The target is a type IV restriction endonuclease Mrr domain-containing protein from Microbacteriaceae.

Target sequence: MNADTIVHTLDTAQLTYVTEDDLQAEILTALAEAGVEARREVRLSDDRSRIDLMAGRVGIEVKTDGGWADVIRQLTRYANCAEIDELVLVTTRTRHHHLPAVLGGKPVHLVSLIGGAL

Starting nanobody, numbered sequentially along its chain: DVQLQESGGGLVQAGGSLRLSCAASGSDSKFILMGWWRQAPGKEREFVARINSGGRKLLADSVKGRFTISIDSAENTLALQMNRLKPEDTAVYYCFAASLTIYWGQGTQVTVSS

Computed backbone of the complex, before any changes:
């Protein structure tokens, strides 16, 4: 399991949501349709972080709001956890589109839902 | 641990109706989203319908206008009302529910004869 499969699945999914919880449940369902098992609200090994979803060793964070700097700090904290090999940010905001491709030595991928009601 | 049990499948003539039900037992986990998938012989599993905890519904294009999804809060059951059934609706129908992960039912056979 790697992040490329997850990114492709979510880029082609028709996700619908009203809340962030709805979006996370829609993501969980889309991944399952592609044969990818995931879990929500996973506590990480640093004893203080909780990532929105984990699929194997790929961490998935969902943002429907929030500033770029806060997102970077959060993702960097997650990247420093040993169980994370790659990160995926799923965002509804254009301001998150200029993510660094690597944080904490680990790949970071972007899924943008801004035009994705299709 | 969560268990989902489907009921209401069976044999029906084209143009007829069936109502499927799905009851959840086990864990007291709150489900955010529940729904139905189906799998016909020799085909991949396909999405049919889902409903979230706020009542927002999504149905596959192939069943829009014919199927209705609902939750009966008094009976705490998920239902799928299937009207104007066609032979191509023949499949095993699976209930699913999402909370921290996805749970699946055992499936119930729906057969629509011409």
């Amino acid at each position: 399991m790697n992040a490329d499969t997850i990114v492709h699945t979510l880029d082609t999914a028709q996700l619908t949501y009203v809340t962030e919880d709805d979006l996370q449940a829609e993501i969980l369902t889309a991944l399952a349709e592609a044969g990818v098992e995931a879990r929500r609200e996973v506590r990480l090994s640093d004893d203080r972080s909780r990532i929105d979803l984990m699929a194997g060793r790929v961490g998935i964070e969902v943002k429907t709001d929030g500033g770029w700097a806060d997102v970077i700090r959060q993702l960097t904290r997650y990247a420093n956890c040993a169980e994370i090999d790659e990160l995926v940010l799923v965002t509804t905001r254009t301001r998150h589109h200029h993510l660094p491709a690597v944080l904490g030595g680990k790949p970071v991928h972007l899924v943008s839902l801004i035009g994705g009601a299709l | 641990d969560v268990q989902l049990q489907e009921s209401g499948g069976g044999l029906v003539q084209a143009g007829g109706s069936l109502r499927l039900s799905c009851a959840a037992s086990g864990s007291d986990s709150k489900f955010i989203l529940m729904g139905w998938w189906r799998q016909a012989p020799g085909k991949e599993r396909e999405f049919v319908a889902r409903i979230n905890s706020g009542g927002r519904k999504l149905l596959a294009d192939s069943v829009k206008g014919r199927f209705t999804i609902s939750i009966d809060s008094a009976e705490n059951t998920l239902a799928l009302q299937m009207n104007r059934l066609k032979p191509e609706d023949t499949a095993v129908y699976y209930c699913f529910a999402a909370s921290l992960t996805i749970y699946w039912g055992q499936g119930t056979q729906v057969t629509v004869s011409s």

All structures and binding outcomes described here are computed predictions, not measurements.

In the first step, the binder bearing L100E is predicted to engage the target less tightly than the starting design does. The binder's Leu100, in CDR3, forms a backbone-to-backbone hydrogen bond with target Arg40 and rests against Arg40 and Glu41. With glutamate, the complex cannot be modelled reliably. A negative charge beside Glu41 may be responsible, and the starting design remains the current lead.

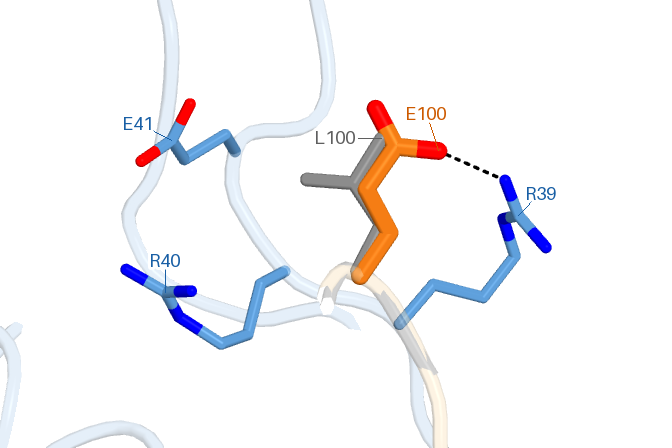
Close-up of L100E near target Arg39, Arg40 and Glu41, with the old side chain in gray, the new one in orange and target residues in blue. In every panel, a dashed line is a polar contact in that particular model; only those that persist from model to model count as bonds in the text.

Under L33E/A98S, predicted affinity for the target goes down sharply. The binder's Leu33, in CDR1, lies against Ala25 and Glu26 of a target helix, while its Ala98, in CDR3, grazes target Leu28. No dependable binding arrangement emerges for the variant. Placing a carboxylate beside Glu26 is a plausible cause, although the serine may contribute. Neither replacement is kept.

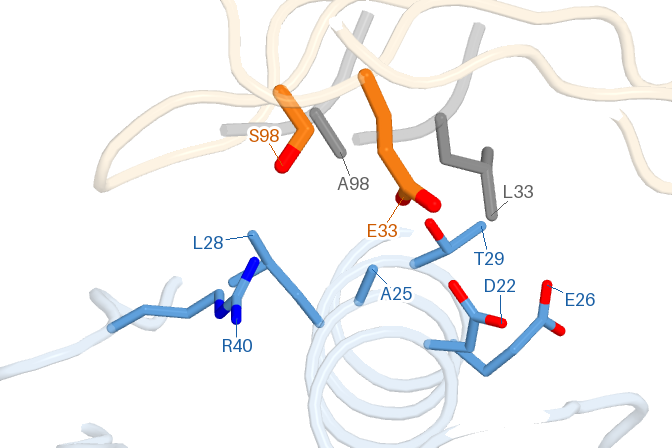
Close-up of L33E/A98S with target Asp22, Ala25, Glu26, Leu28, Thr29 and Arg40.

Against the target, S99H/L100N makes for an essentially unchanged binder in the prediction. Both CDR3 positions retain their backbone hydrogen bonds with target Arg40, though asparagine gives up leucine's packing against Arg40 and Glu41. That packing may be dispensable, or histidine may compensate for it. The current lead stays.

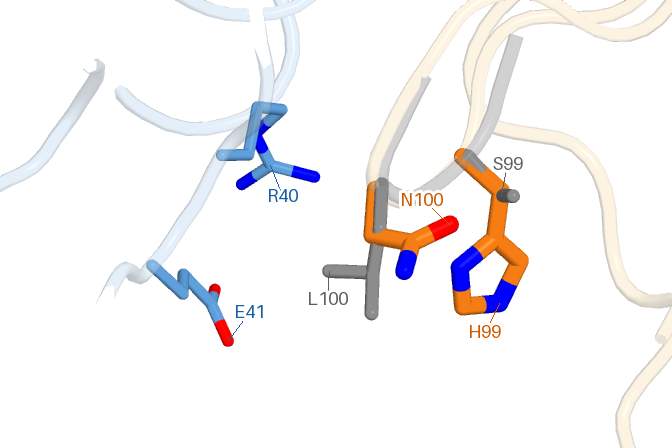
Close-up of S99H/L100N with target Arg40 and Glu41.

S99Y, within the binder's CDR3, is predicted to favor binding to the target. Tyrosine makes the same backbone hydrogen bond with target Arg40 as serine does, so the contacts do not explain the gain. This variant becomes the current lead.

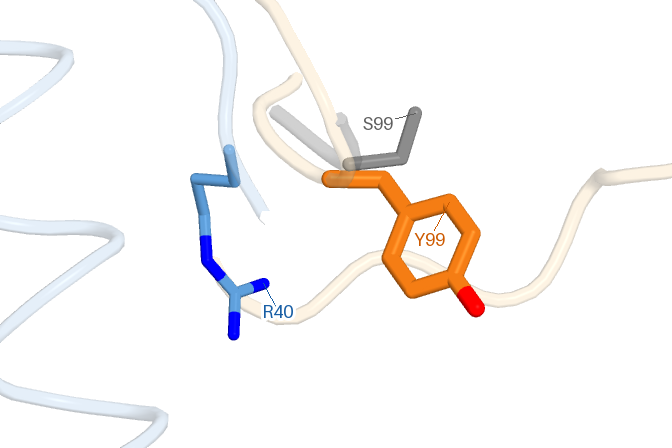
Close-up of S99Y with target Arg40.

The binder bearing R50N/Y99R is expected to engage the target far less tightly than the current lead does. Its Arg50, in CDR2, normally forms a salt bridge with target Glu26 and a hydrogen bond to the backbone of target Gln14. Asparagine is shorter and uncharged, while arginine at 99 brings positive charge toward target Arg40. Either could explain why the variant finds no convincing placement, and both are dropped.

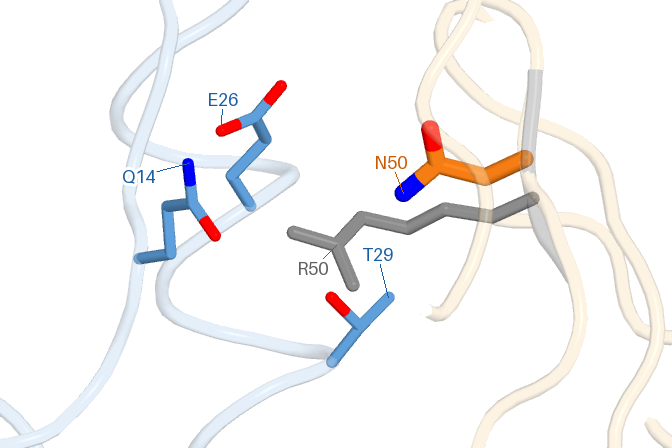
Close-up of R50N with target Gln14, Glu26 and Thr29.

Under R56Q/T101A, predicted affinity holds steady. In CDR2, Arg56 lies against target Val18, whereas glutamine meets Thr16 and Tyr17 and hydrogen-bonds to the Tyr17 backbone. In CDR3, alanine loses Thr101's hydrogen bond to the backbone of target Ala38. The binder's Ser53 also gains a hydrogen bond to target Asp22, and its Leu58 settles against Gln14. Gains and losses seem to cancel, and the current lead stands.

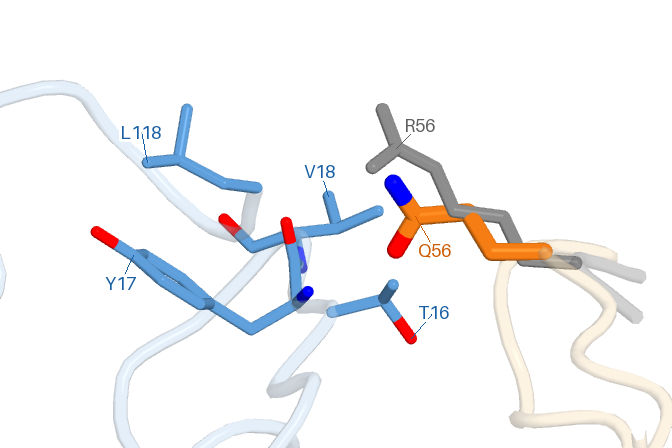
Close-up of R56Q with target Thr16, Tyr17, Val18 and Leu118.

Against the target, L33W makes for a much worse binder in the prediction. Leucine fits against target Ala25 and Glu26, but tryptophan yields no trustworthy complex. Its large, rigid ring probably cannot be accommodated so close to the helix. Leucine stays.

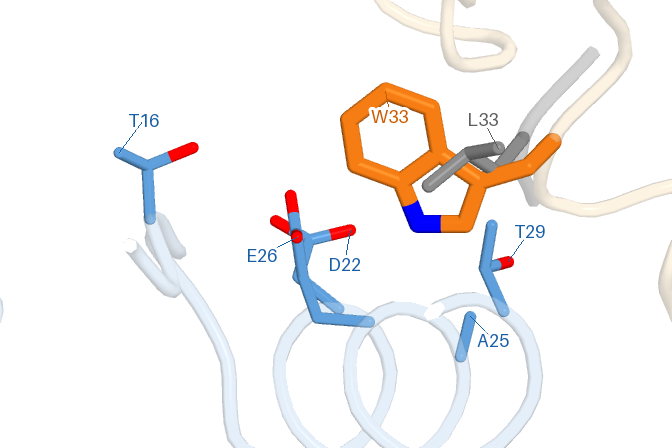
Close-up of L33W with target Thr16, Asp22, Ala25, Glu26 and Thr29.

A98L/I102E, in CDR3, is predicted to strongly disfavor binding. The binder's Ala98 sits just within reach of target Ala25, Leu28 and Thr29, and its Ile102 leans on Leu28. The variant's position on the target is uncertain. Leucine may crowd the helix, and glutamate would put a charge against a hydrophobic side chain. Both are discarded.

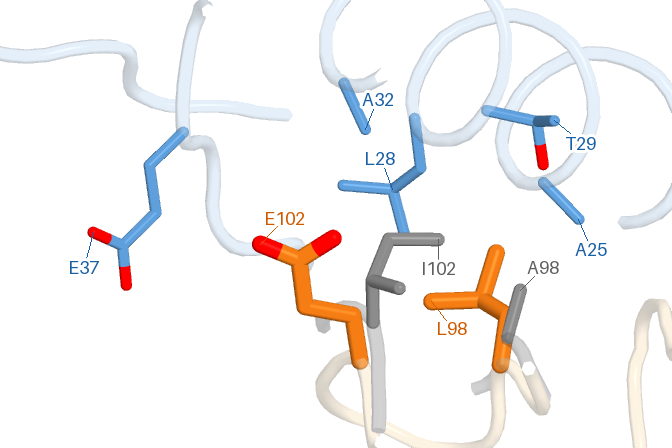
Close-up of A98L/I102E, laid onto the earlier design's pose, with target Ala25, Leu28, Thr29, Ala32 and Glu37.

The binder bearing R50P/S53G is predicted to engage the target less tightly than the current lead does. Proline loses Arg50's links to target Gln14 and Glu26, and glycine loses Ser53's slight contact with target Asp22. The binder's Leu33 and Phe47 now reach target Thr29, and its Arg56 reaches Thr16, but this new packing apparently does not compensate. The pair is set aside.

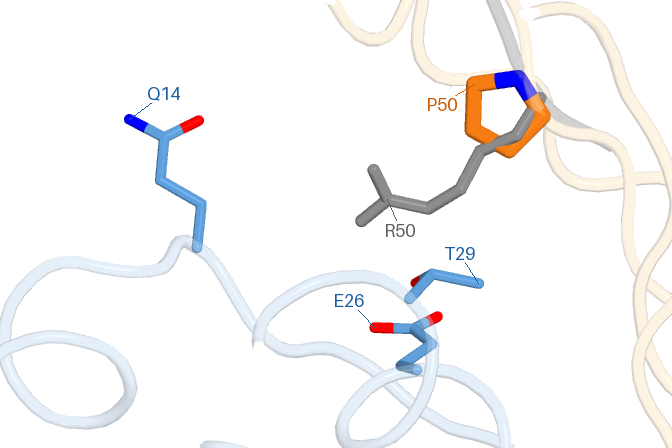
Close-up of R50P with target Gln14, Glu26 and Thr29.

Under F96D/I102F, modelled affinity goes down. The binder's Phe96, in CDR3, covers target Thr29, whereas aspartate makes no lasting contact. Phenylalanine at 102 meets target Thr29 and Ala32 in place of Leu28. Elsewhere, the binder's Asn52 gains a hydrogen bond to target Asp22, and its Trp37 leaves Ala32. Losing the ring at 96 may be costly, though this step cannot separate the replacements. Neither is retained.

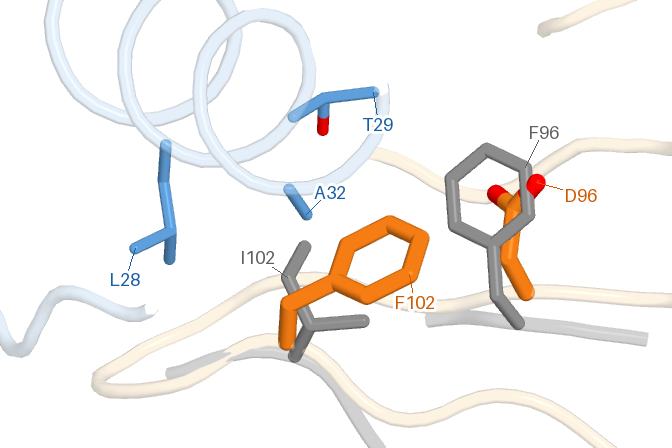
Close-up of F96D/I102F with target Leu28, Thr29 and Ala32.

Against the target, R50E/R56I makes for a worse predicted binder. Glutamate at 50 turns the salt bridge with target Glu26 into a meeting of like charges, the likeliest reason for the decline. Isoleucine only brushes target Val18 and Leu118, where Arg56 rests against Val18. Both arginines stay.

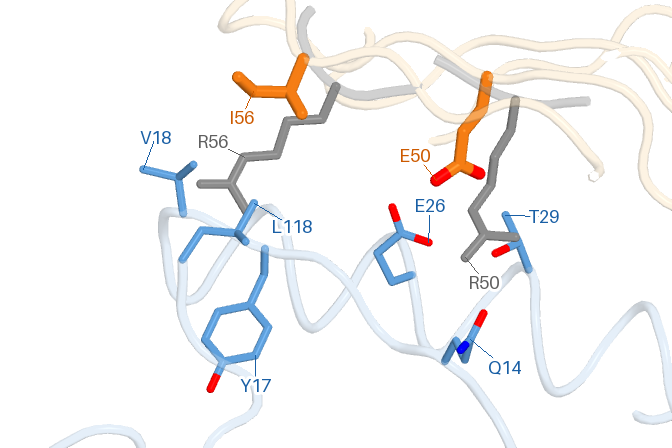
Close-up of R50E/R56I with target Gln14, Tyr17, Val18, Glu26, Thr29 and Leu118.

L58V, within CDR2, has a neutral predicted influence on binding. Leucine skims target Gln14 and valine skims Thr16. Trading one marginal contact for another evidently matters little, and the current lead is unchanged.

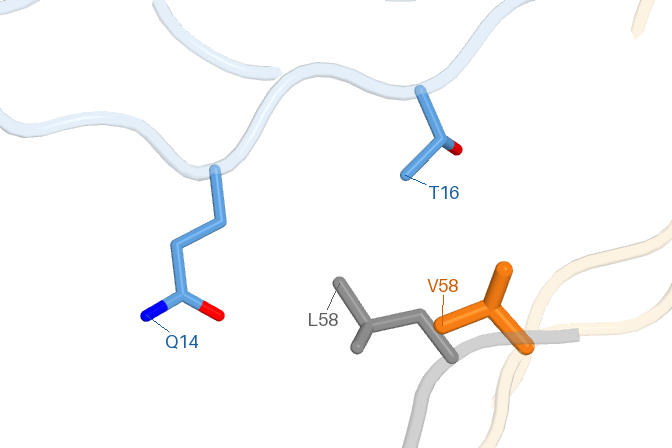
Close-up of L58V with target Gln14 and Thr16.

The binder bearing T101I/I102V is predicted to engage the target more tightly than the current lead does. Isoleucine at 101 exchanges threonine's hydrogen bond to the target Ala38 backbone for packing against Arg39, whose side chain has a nonpolar stem. Valine at 102, though smaller than isoleucine, contacts target Thr29 and Ala32 as well as Leu28, and the binder's Leu33 now reaches Thr29. The pair may seat the binder more snugly on the helix. Both join Tyr99 in the current lead.

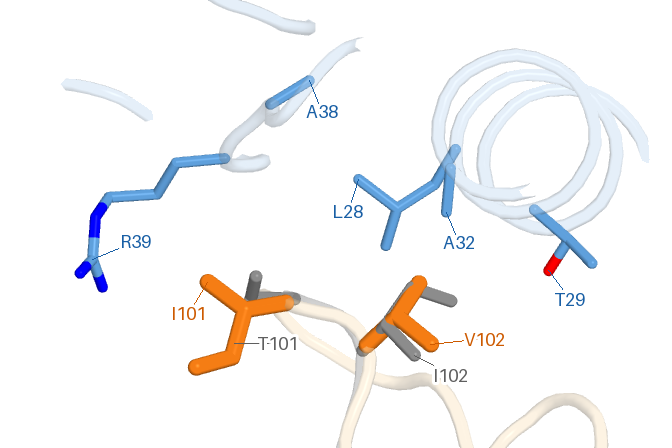
Close-up of T101I/I102V with target Leu28, Thr29, Ala32, Ala38 and Arg39.

Under L33S, predicted affinity goes down. Leucine spans target Ala25, Glu26 and Thr29, while serine retains only a faint contact with Ala25. Hydrogen bonds from the binder's Arg45 and Arg50 to the backbones of target Ala32 and Gln14, respectively, also disappear. Together with the tryptophan result, this suggests that the site needs a medium-sized side chain. Leucine is kept.

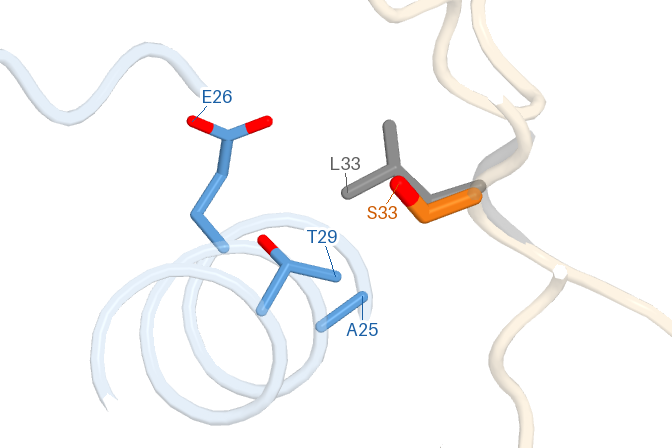
Close-up of L33S with target Ala25, Glu26 and Thr29.

Against the target, R50L/F96I makes for a worse binder as modelled. Leucine reproduces none of Arg50's interactions with target Gln14 and Glu26, and isoleucine hardly reaches Thr29, which Phe96 covers. The binder's Trp37 picks up contact with Thr29, seemingly too little to offset these losses. The current lead stands.

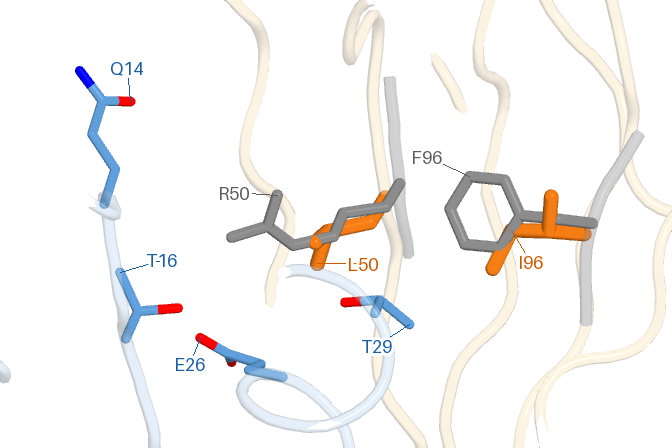
Close-up of R50L/F96I with target Gln14, Thr16, Glu26 and Thr29.

I32H/Y99K, in CDR1 and CDR3, is predicted to disfavor binding. Histidine lies against target Asp21 and Ala25 just as isoleucine does, and lysine preserves the backbone hydrogen bond with target Arg40. The contacts leave the decline unexplained, although this pair again puts positive charge near Arg40. It is not carried forward.

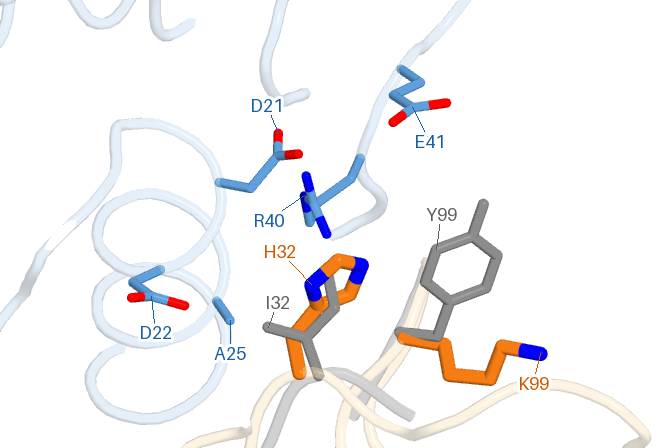
Close-up of I32H/Y99K with target Asp21, Asp22, Ala25, Arg40 and Glu41.

The binder bearing R50L/I101L is expected to engage the target far less tightly than the current lead does. The pair removes Arg50's salt bridge with target Glu26 and reshapes the side chain that meets target Arg39, and no reliable complex results. Because R50L costs less when paired with F96I, the accompanying replacement probably matters too. Both are dropped.

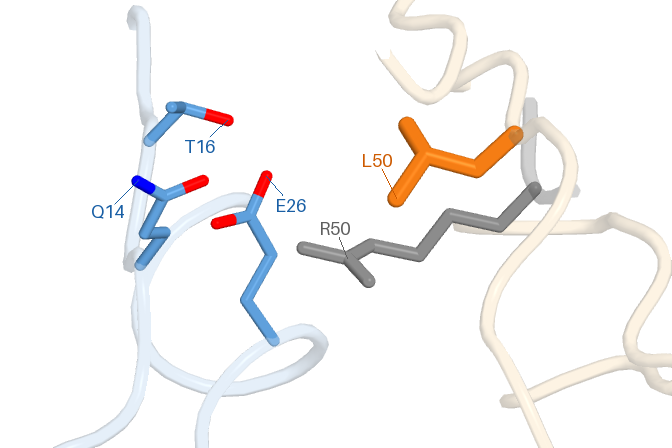
Close-up of R50L with target Gln14, Thr16 and Glu26.

Under S29I/L58Y, predicted affinity goes up. The binder's position 29, in CDR1, makes no consistent target contact as serine or isoleucine. At 58, tyrosine lies against target Gln14, where leucine only grazes Gln14 and Thr16. The ring's broader surface is a plausible source of the gain, but an indirect effect of Ile29 cannot be excluded. Both enter the current lead.

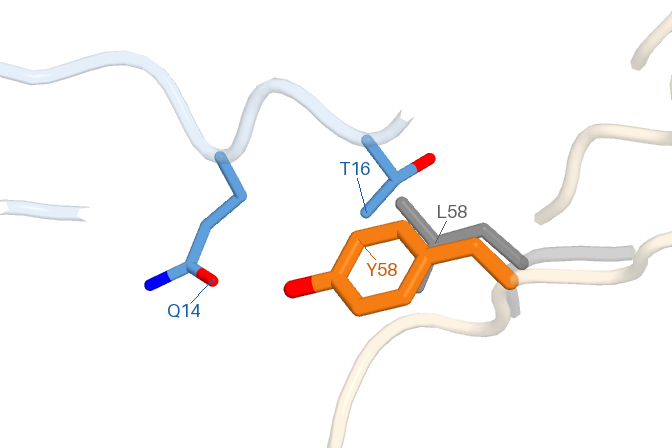
Close-up of L58Y with target Gln14 and Thr16.

Against the target, F96Q makes for a much worse predicted binder. Glutamine still touches target Thr29, but the binder's Arg45 loses its hydrogen bond to the Ala32 backbone and gains contact with target Glu33. Its Arg50 and Tyr58 both let go of target Gln14. These scattered changes suggest that the phenylalanine ring helps position the whole binding face, and it is retained.

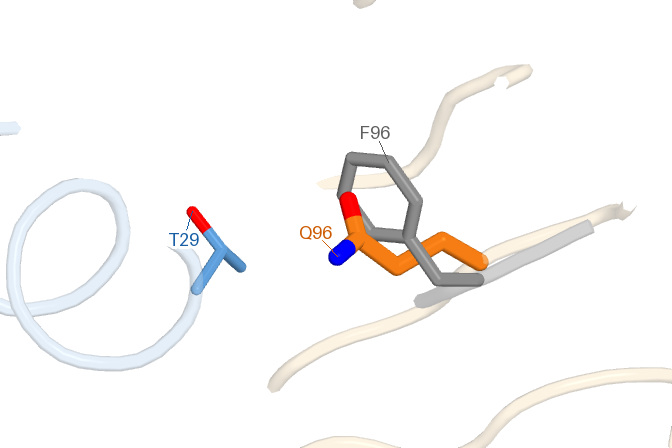
Close-up of F96Q with target Thr29.

The best design overall carries S29I/L58Y/S99Y/T101I/I102V. It is predicted to bind far better than the starting nanobody, with moderate confidence in the modelled interface.

Final sequence: DVQLQESGGGLVQAGGSLRLSCAASGSDIKFILMGWWRQAPGKEREFVARINSGGRKYLADSVKGRFTISIDSAENTLALQMNRLKPEDTAVYYCFAAYLIVYWGQGTQVTVSS

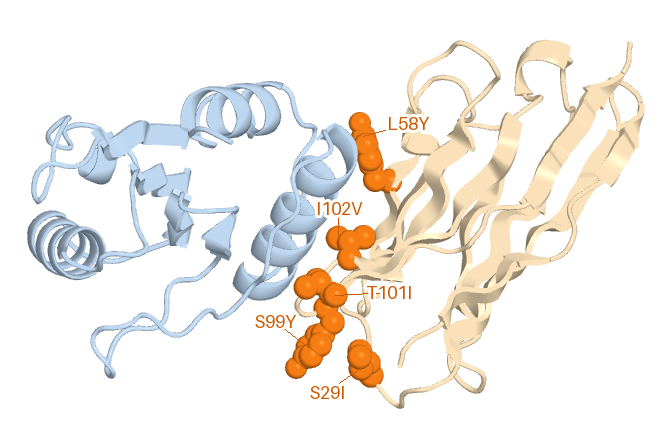
The whole final complex, with the target in pale blue, the binder in pale orange and side chains that differ from the start as orange spheres.

The predictions favor a binder that covers the target helix from Asp21 to Glu33 with fitted hydrophobic side chains: leucine at binder position 33, phenylalanine at 96 and a compact aliphatic residue such as valine at 102. Ile32, Trp37, Arg45 and Asn52 of the binder add further contacts along this helix. Target Glu26 appears to call for arginine at 50, since every variant lacking it fares worse, although each also carries another replacement.

On the flanking target loops, the predictions favor backbone hydrogen bonding from binder positions 99 and 100 to Arg40, with tyrosine at 99. Isoleucine at 101 against Arg39 and tyrosine at 58 against Gln14 each belong to a favorable pair. The models argue against a very large or small residue at 33, loss of the ring at 96 and glutamate at 100. On the weaker evidence of paired replacements, they also discourage negative charge facing the helix and positive charge at 99.